The target is an HTH domain-containing protein from Haloarchaeobius, possibly just one domain of it.

Target sequence: MAPTDSHPTDTRTAELWVRSHSPFGAAPERATVLDSLETLEEAGYFDDVAARLWGKRVGLSTMAARTEEGTEILDRVTDFRTWAERNDATIDQFFEKRMMDSQLVNESYLVQELPTLALAEYENGEVVHVAPCIIDGTLQTVEDRVATIEADAEGEIAQRELAPASVR

Starting nanobody, numbered sequentially along the chain: DVQLVESGGGLVQPGGSLRLSCAASESILKGSALAWYRQGPGEQRELVAVISRKGGTGYADSVKGRFTISRDNAKNMVYLLMSNLRPEDTAVYYCNRLFRTPWGQGTQVTVSS

The two are predicted to dock like this:
């Protein structure tokens, strides 16, 4: 397929971010998340689904922020916060900034903590949803969001199958 | 009824390479994302690589560029090709469905001169 030839008017993609250090058996409810997202991709709801891994935290010091991967992660978190602000959602409880002390340089430094699981959805390259988040005081986990996406996808299929008969 | 059996571990010198194998049932391979984890002495188990049902891959920063996860559905196998090994890669390595239990015995990789 030529790069310029495949252009549906809207492109919907998803990134699933997974922390590389997870306790054994800690998240059985998470077990099907990637499988579900890929099933949605197979059904054409997402044009692409990617799994990405991150660590527990990224230092906000100049050295830590300069790594290519550290820079990419911090850019993502900035985009997620922008989405949250525009949508009256809160993600800060899952993406906390914390002060850490370095004994080597006798200074405090700020780190960006990252959740064990996060889902970002994009339309045409812009973030349209982030989980986990809190909206109207209600926690929406990644698992909750996937269930919502599945219901929306099923509703779209059902509406097409129930399209009104031609009356005329 | 998870049946995943790891093999291929051993003693290797720093800078060396090793390929781990994971025998898995057909239903597991067709139905699930698969992953390699490792656990070093006194450490928590770490997810190091994931491969989706469609073949998309993801890697932890600590192994990116050195490890390659792959699958061969015809042989019911998942592999982890490890290159440029370091002493820090010393661990018991486990294959499993992403986020699932139980765990097999794992296969020991020791990187030492």
């Amino acid at each position: 397929m030529a790069p310029t030839d495949s252009h549906p008017t809207d492109t919907r993609t998803a990134e699933l971010w997974v922390r590389s250090h997870s306790p054994f058996g800690a998240a059985p409810e998470r077990a099907t998340v990637l499988d579900s997202l890929e099933t949605l991709e197979e059904a054409g709801y997402f044009d692409d689904v990617a799994a990405r891994l991150w660590g527990k935290r990224v230092g906000l010091s100049t050295m830590a922020a300069r790594t290519e991967e550290g820079t990419e992660i911090l850019d993502r978190v900035t985009d997620f916060r922008t989405w949250a602000e525009r949508n009256d959602a809160t993600i800060d409880q899952f993406f906390e900034k914390r002060m850490m002390d370095s004994q080597l340089v006798n200074e405090s430094y700020l780190v960006q903590e990252l959740p064990t699981l996060a889902l970002a959805e994009y339309e045409n390259g812009e973030v349209v949803h982030v989980a986990p988040c809190i909206i109207d005081g209600t926690l929406q986990t990644v698992e909750d969001r996937v269930a919502t996406i599945e219901a929306d996808a099923e509703g779209e299929i059902a509406q097409r199958e129930l399209a009104p008969a031609s009356v005329r | 009824d998870v049946q995943l059996v790891e093999s291929g571990g051993g003693l290797v010198q720093p800078g060396g390479s090793l390929r781990l194998s994971c025998a898995a049932s057909e239903s597991i391979l067709k139905g699930s994302a698969l992953a390699w984890y490792r656990q070093g002495p006194g450490e928590q188990r770490e997810l190091v690589a994931v491969i989706s049902r469609k073949g998309g891959t993801g890697y932890a920063d600590s192994v990116k560029g050195r490890f390659t996860i792959s699958r061969d559905n015809a042989k019911n196998m998942v592999y982890l090709l490890m290159s440029n090994l370091r002493p820090e890669d010393t661990a018991v390595y486990y294959c499993n469905r992403l986020f699932r239990t139980p765990w097999g015995q794992g296969t020991q990789v020791t990187v030492s001169s």

All the structures and binding outcomes below come from computation, and none has been measured.

## Step 1: R53K/Y59F/L98I

The mutations R53K/Y59F/L98I make the starting nanobody a poorer predicted binder. All are conservative: in CDR2, position 53 keeps its positive charge and position 59 loses a hydroxyl, while CDR3's Leu98 becomes its isomer. Neither design settles into a reliable placement on the target, so contacts cannot explain the decline.

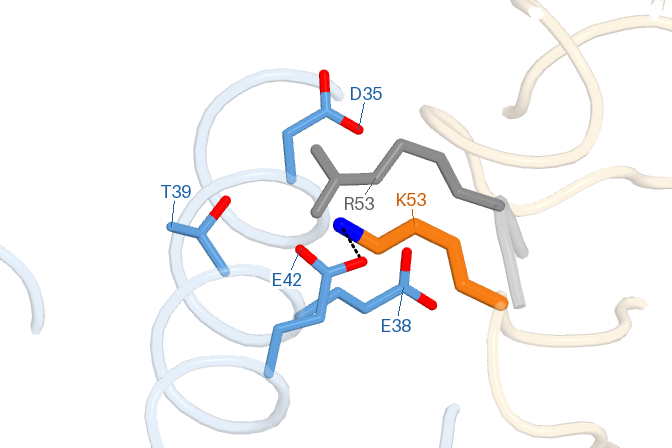
R53K near target residues Asp35, Glu38, Thr39 and Glu42, with the old side chain in gray, the new one in orange and the target's residues in blue. Throughout, dashed lines are the polar contacts of just the one model drawn; some don't hold up in repeat predictions, and the text doesn't count them.

## Step 2: S52E/R53K/G58R/L98V

With S52E/R53K/G58R/L98V, the modelled interaction gets weaker than the start's. CDR2 takes on long, oppositely charged side chains at positions 52 and 58, and the hydrophobic residue at 98 shrinks. The binding position remains uncertain, and no single mutation can be blamed.

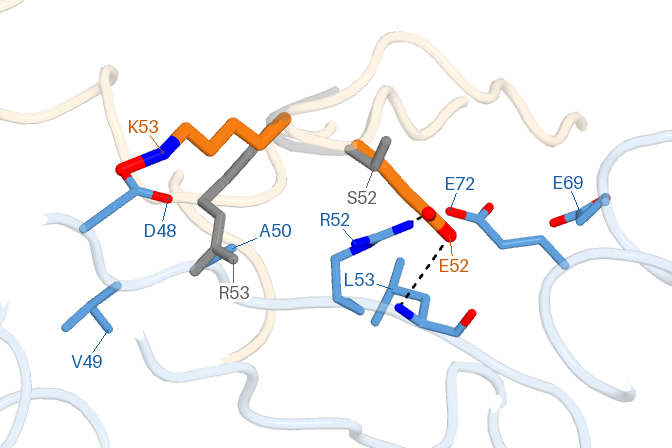
R53K and S52E, with the old binder overlaid on the new pose, near target residues including Asp48, Val49, Ala50 and Arg52.

## Step 3: L98D

L98D alone underperforms the starting design in silico. It trades a hydrophobic CDR3 side chain for a short, negative one that is costly to bury. That may be the reason, but there is no trustworthy interface to check it against.

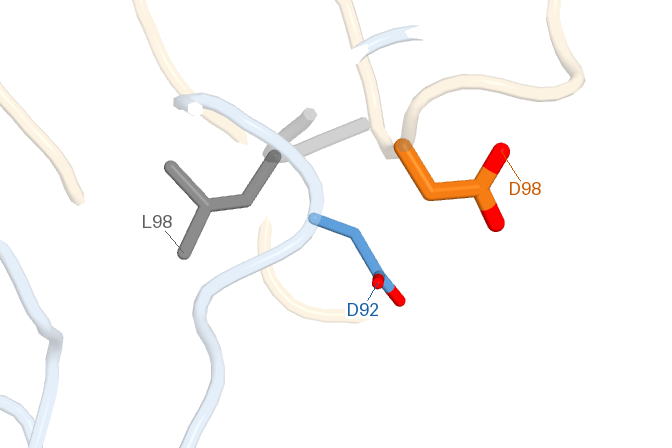
L98D and the target's Asp92, with the old binder overlaid on the new pose.

## Step 4: S52R/R53P/G58S/R100E

The combination S52R/R53P/G58S/R100E is predicted to destabilize the complex relative to the start. It shifts an arginine along CDR2, constrains that loop with proline, adds a hydroxyl at 58 and reverses a charge in CDR3. Once again the nanobody finds no definite site, leaving the cause open.

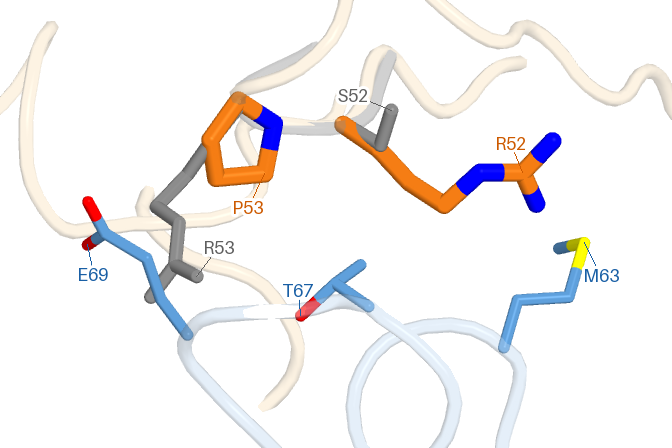
R53P and S52R near target residues Met63, Thr67 and Glu69, with the old binder overlaid on the new pose.

## Step 5: R53Q/T57E/L98I/F99I

R53Q/T57E/L98I/F99I gives a poorer predicted binder than the start. CDR2 becomes more negative, and CDR3 loses the aromatic ring of Phe99. There are no dependable contacts to compare, and the starting sequence remains the best design so far.

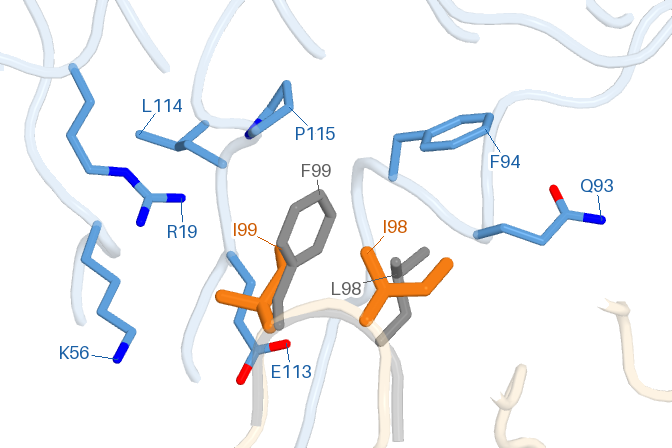
F99I and L98I near target residues including Phe94, Leu114 and Pro115, with the old binder overlaid on the new pose.

## Step 6: S32H/R53K/K54H/R100H

With S32H/R53K/K54H/R100H, the modelled interaction gets much stronger. The nanobody now has a well-defined position against an acidic helix of the target. In CDR1, His32 lies against the target's Glu38 and hydrogen bonds to it. In CDR2, Lys53 rests on the target's Glu41, while His54 hydrogen bonds to that glutamate and touches Asp48 on a nearby target strand. In CDR3, His100 contacts the target's Ala31 and hydrogen bonds to its Asp35.

Histidine plausibly suits this surface because it can donate a hydrogen bond to a carboxylate while offering a flat ring for close contact. The mutations arrive together, so none earns individual credit. All four are carried forward.

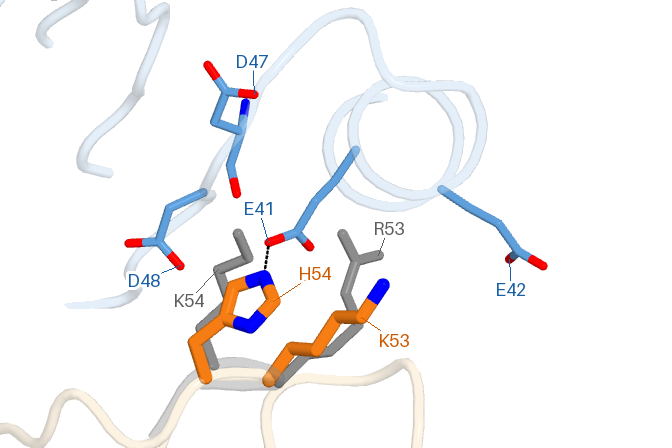
R53K and K54H beside target residues Glu41, Glu42, Asp47 and Asp48, with the old binder overlaid on the new pose.

## Step 7: G58S

G58S is predicted to stabilize the complex further. The binder's Gly58, in CDR2, only grazes Ala51 and Leu53 on the target strand. Serine sits against the target's Arg52 and Leu53 and hydrogen bonds to the backbone of Leu53. A small polar residue seems able to reach the strand without crowding it. Ser58 joins the best design so far.

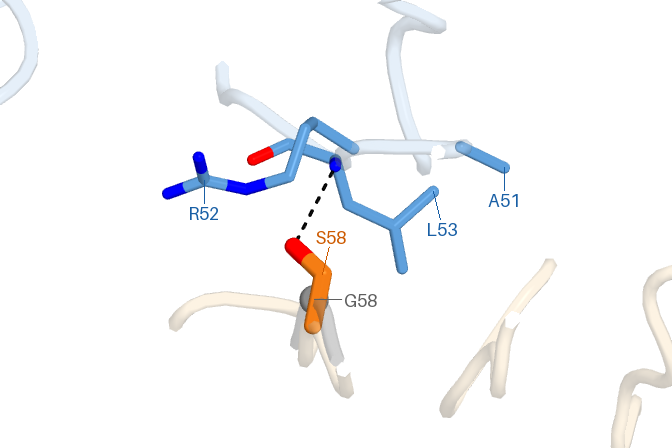
G58S next to target residues Ala51, Arg52 and Leu53.

## Step 8: L98K

L98K makes a far poorer predicted binder than the best design so far. The binder's Leu98 rests against Leu34 on the target helix, and with lysine there the nanobody no longer has a reliable placement. A positive charge might look attractive near so many acidic residues, but this position's partner is hydrophobic. Losing the leucine pairing, and perhaps burying a charge, is the likely cost. Leu98 stays.

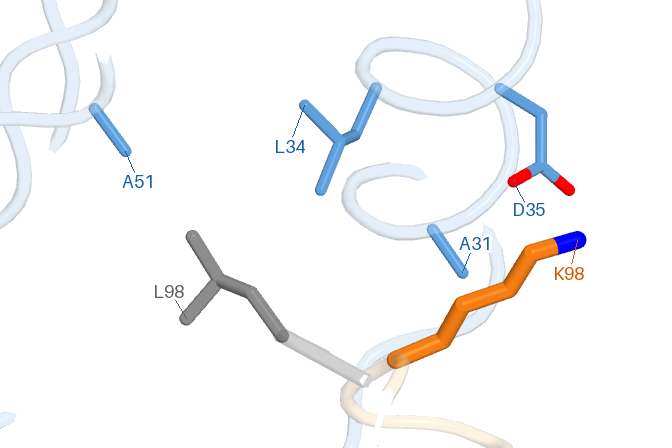
L98K near target residues Ala31, Leu34, Asp35 and Ala51, with the variant overlaid on the earlier design's pose.

## Step 9: G31R

G31R leaves the modelled interaction essentially unchanged. In CDR1, Gly31 just brushes the target's Glu38, whereas arginine reaches Glu42 on the same helix and forms a salt bridge. The binder's Lys53 also gains a salt bridge and close contact with the target's Glu41. These additions bring no clear benefit, possibly because exposed charges are already well served by water. The mutation is not kept.

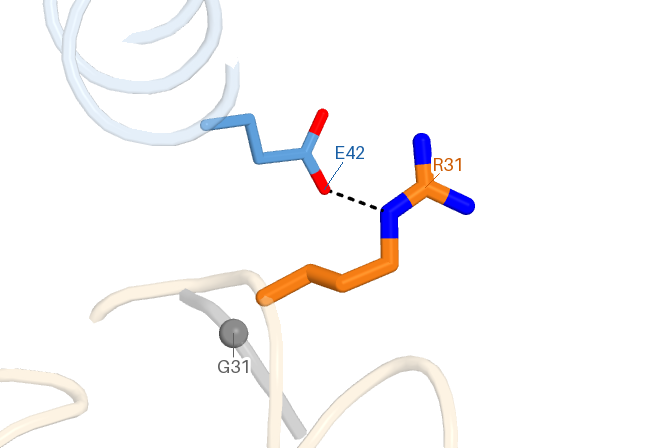
G31R and the target's Glu42.

## Step 10: V50G

After V50G, the modelled interaction gets much weaker. The binder's Val50, at the base of CDR2, nestles against Ala51 and Leu53 of the target strand. Glycine removes that side chain, and the binding position becomes uncertain. The valine probably fills a hydrophobic space and may also steady the nanobody's own strand, so it is retained.

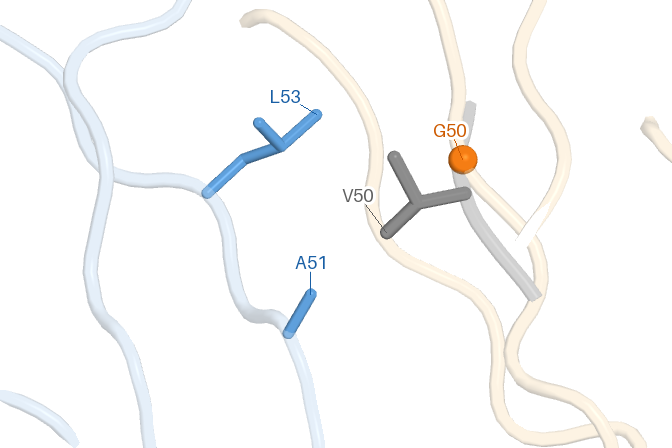
V50G facing target residues Ala51 and Leu53.

## Step 11: S58D/Y59H/R97K/L98E

S58D/Y59H/R97K/L98E is predicted to destabilize the complex severely. Beforehand, the binder's Ser58 hydrogen bonds to the target strand and Tyr59 lightly touches the target's Leu53. In CDR3, Arg97 forms a salt bridge with the target's Asp35, and Leu98 meets its Leu34. Afterwards, no contact can be placed with confidence.

Glu98 is a reasonable suspect, since it puts a negative charge at a hydrophobic contact beside an acidic helix, but the other mutations could contribute too. None is carried forward.

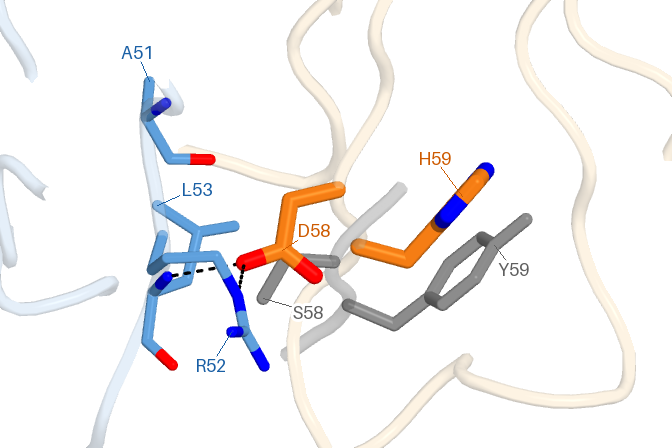
S58D and Y59H near target residues Ala51, Arg52 and Leu53.

## Step 12: S58N

S58N underperforms the best design so far by a wide margin in silico. Like serine, asparagine touches the target's Arg52 and hydrogen bonds to the backbone of its Leu53, but it does not lie as closely against that leucine. Elsewhere, the binder's Ser52 loses its hydrogen bond to the backbone of the target's Ala51. The larger side chain may be nudging CDR2 off the strand, so preserving a residue's own hydrogen bond is no guarantee. Ser58 stays.

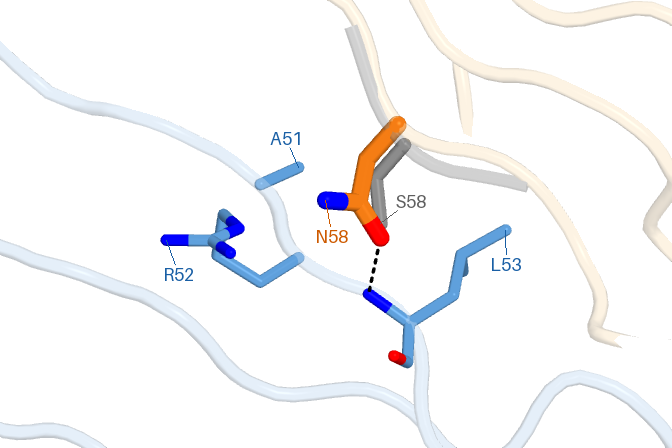
S58N alongside target residues Ala51, Arg52 and Leu53.

## Step 13: S58L

S58L produces a much poorer predicted binder. Leucine might seem a natural partner for the target's Leu53, but it is bulkier than serine and has no side-chain hydrogen bond to offer. Serine's contacts with the strand give way to an ill-defined complex. Crowding is a likelier reason than the missing hydroxyl alone, since glycine was tolerated here.

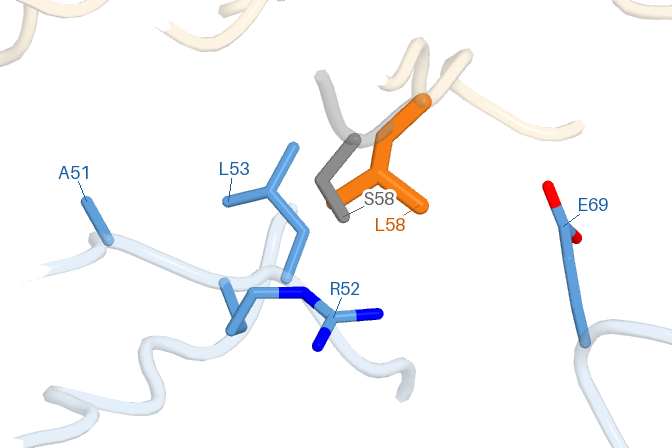
S58L with target residues Ala51, Arg52, Leu53 and Glu69.

## Step 14: S58I

With S58I, the modelled interaction gets far weaker. Isoleucine branches right next to the backbone, where serine fits against the target's Arg52 and Leu53, and the nanobody again loses its defined placement. Taken with asparagine and leucine, this suggests that position 58 has little spare room, whether the side chain is polar or not. The best design so far keeps serine.

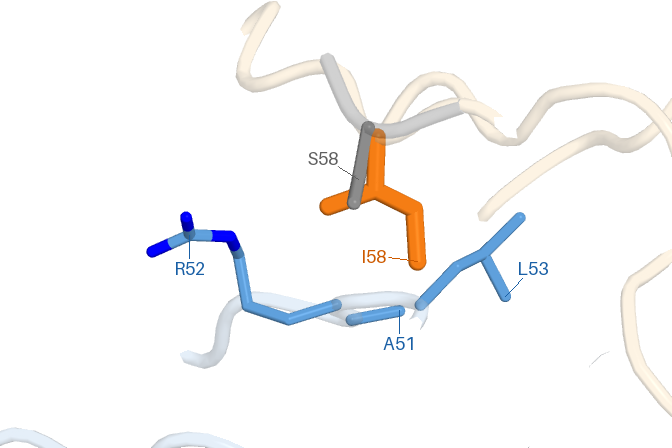
S58I near target residues Ala51, Arg52 and Leu53, with the variant overlaid on the earlier design's pose.

## Step 15: A33I/K53R/G56T

A33I/K53R/G56T outperforms the best design so far in silico. In CDR1, Ala33 offers a backbone hydrogen bond to the target's Glu38. Isoleucine keeps that bond and adds contact with the target's Leu34, Val49 and Ala51, spanning the hydrophobic patch between helix and strand.

In CDR2, Arg53 restores the starting residue, keeps lysine's salt bridge to the target's Glu42 and also lies along its Glu41. Gly56 has no consistent partner, but Thr56 rests on the target's Ala50, as the binder's Ser52 now does too. Better filling of nonpolar space is a plausible explanation, though this step cannot divide the credit. All three mutations are carried forward.

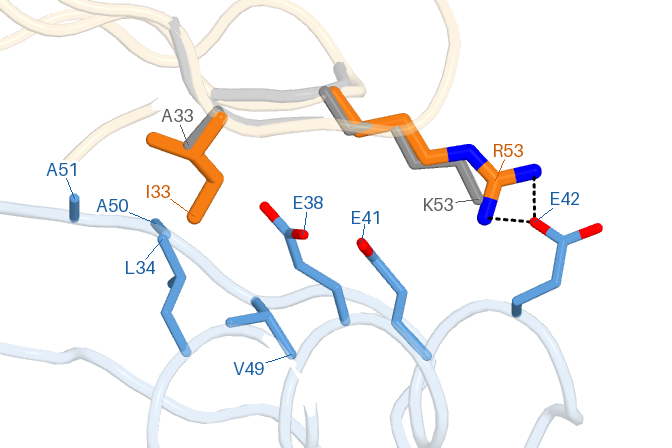
A33I and K53R among target residues including Leu34, Glu38, Glu41, Glu42, Val49 and Ala51.

## Step 16: G31N/T56S/H100G

G31N/T56S/H100G performs about as well in silico as the best design so far. The binder's Asn31 skims the target's Glu38 and Glu42, adding little to glycine's faint contact. Ser56 only grazes the target's Ala50, and Gly100 gives up histidine's contact with the target's Ala31 and hydrogen bond to its Asp35. Unless the effects cancel, Thr56 and His100 appear dispensable. The variant is not adopted.

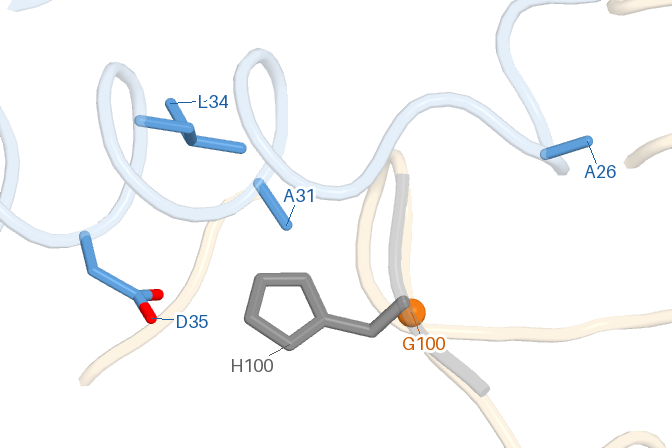
H100G near target residues Ala26, Ala31, Leu34 and Asp35.

## Step 17: H54K/T56G/S58G/H100R

H54K/T56G/S58G/H100R is predicted to leave the stability of the complex about the same. The binder's Lys54 trades histidine's hydrogen bonds to the target's Glu41 and Asp48 for one to the backbone of its Asp47. Gly56 loses touch with the target's Ala50, and Gly58 drops serine's hydrogen bond, only brushing the strand.

Arg100 keeps the contact with the target's Ala31 and turns the hydrogen bond with Asp35 into a salt bridge. Meanwhile, the binder's Arg97 loses its salt bridges to the target's Asp35 and Glu38, and the binder's Arg53 gains contact with Glu38.

The variant is not adopted, but it is informative. All four mutations restore starting residues, so it differs from the start only by S32H/A33I. That CDR1 pair is therefore enough for roughly the whole predicted gain.

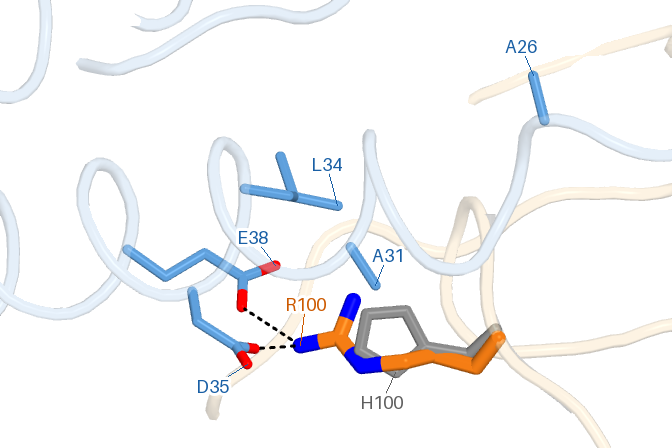
H100R with target residues Ala26, Ala31, Leu34, Asp35 and Glu38.

## What this target wants

The best design overall comes from step 15. It carries S32H/A33I/K54H/G56T/G58S/R100H, has a confidently modelled interface and is a far better predicted binder than the start.

Final nanobody: DVQLVESGGGLVQPGGSLRLSCAASESILKGHILAWYRQGPGEQRELVAVISRHGTTSYADSVKGRFTISRDNAKNMVYLLMSNLRPEDTAVYYCNRLFHTPWGQGTQVTVSS

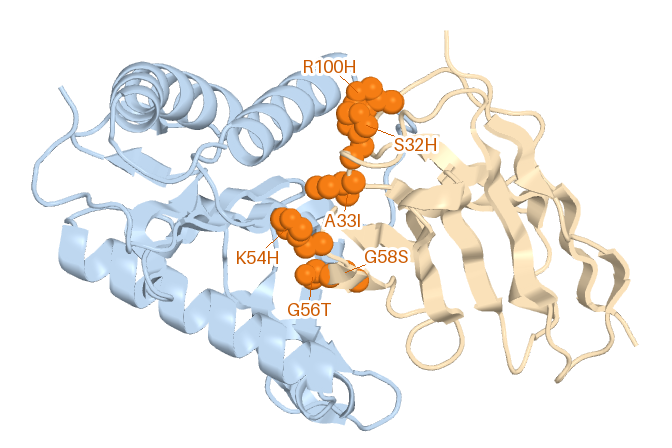
The whole final complex, with the target in pale blue, the binder in pale orange and the side chains that differ from the start as orange spheres.

The predictions favor a binder that covers the hydrophobic patch between the target's acidic helix and the neighboring strand. In CDR1, they favor His32 hydrogen bonding to the target's Glu38, paired with Ile33 against the target's Leu34, Val49 and Ala51. They also favor keeping the binder's hydrophobic Val50 and Leu98.

Other binder residues extend this surface, though none was tested alone. Phe99 meets the target's Val18, Arg30, Ala31 and Leu34. In the framework, Leu47 contacts the target's Ser20 and Leu53, Trp103 its Gly25, and Lys64 its Glu69, which also lies near the like charge of the binder's Asp61.

Along the strand, the models favor a very small residue at binder position 58, serine or possibly glycine, with Ser52 hydrogen bonding to the target's backbone nearby. Toward the helix's acidic side chains, hydrogen bond donors and positive residues fit at binder positions 53, 54, 97 and 100. The exact choice at 54 and 100 seems flexible, and an extra salt bridge from position 31 brings no clear predicted gain.

The changes to avoid, according to the predictions, are a charge at binder position 98, loss of the side chain at 50 and added bulk at 58.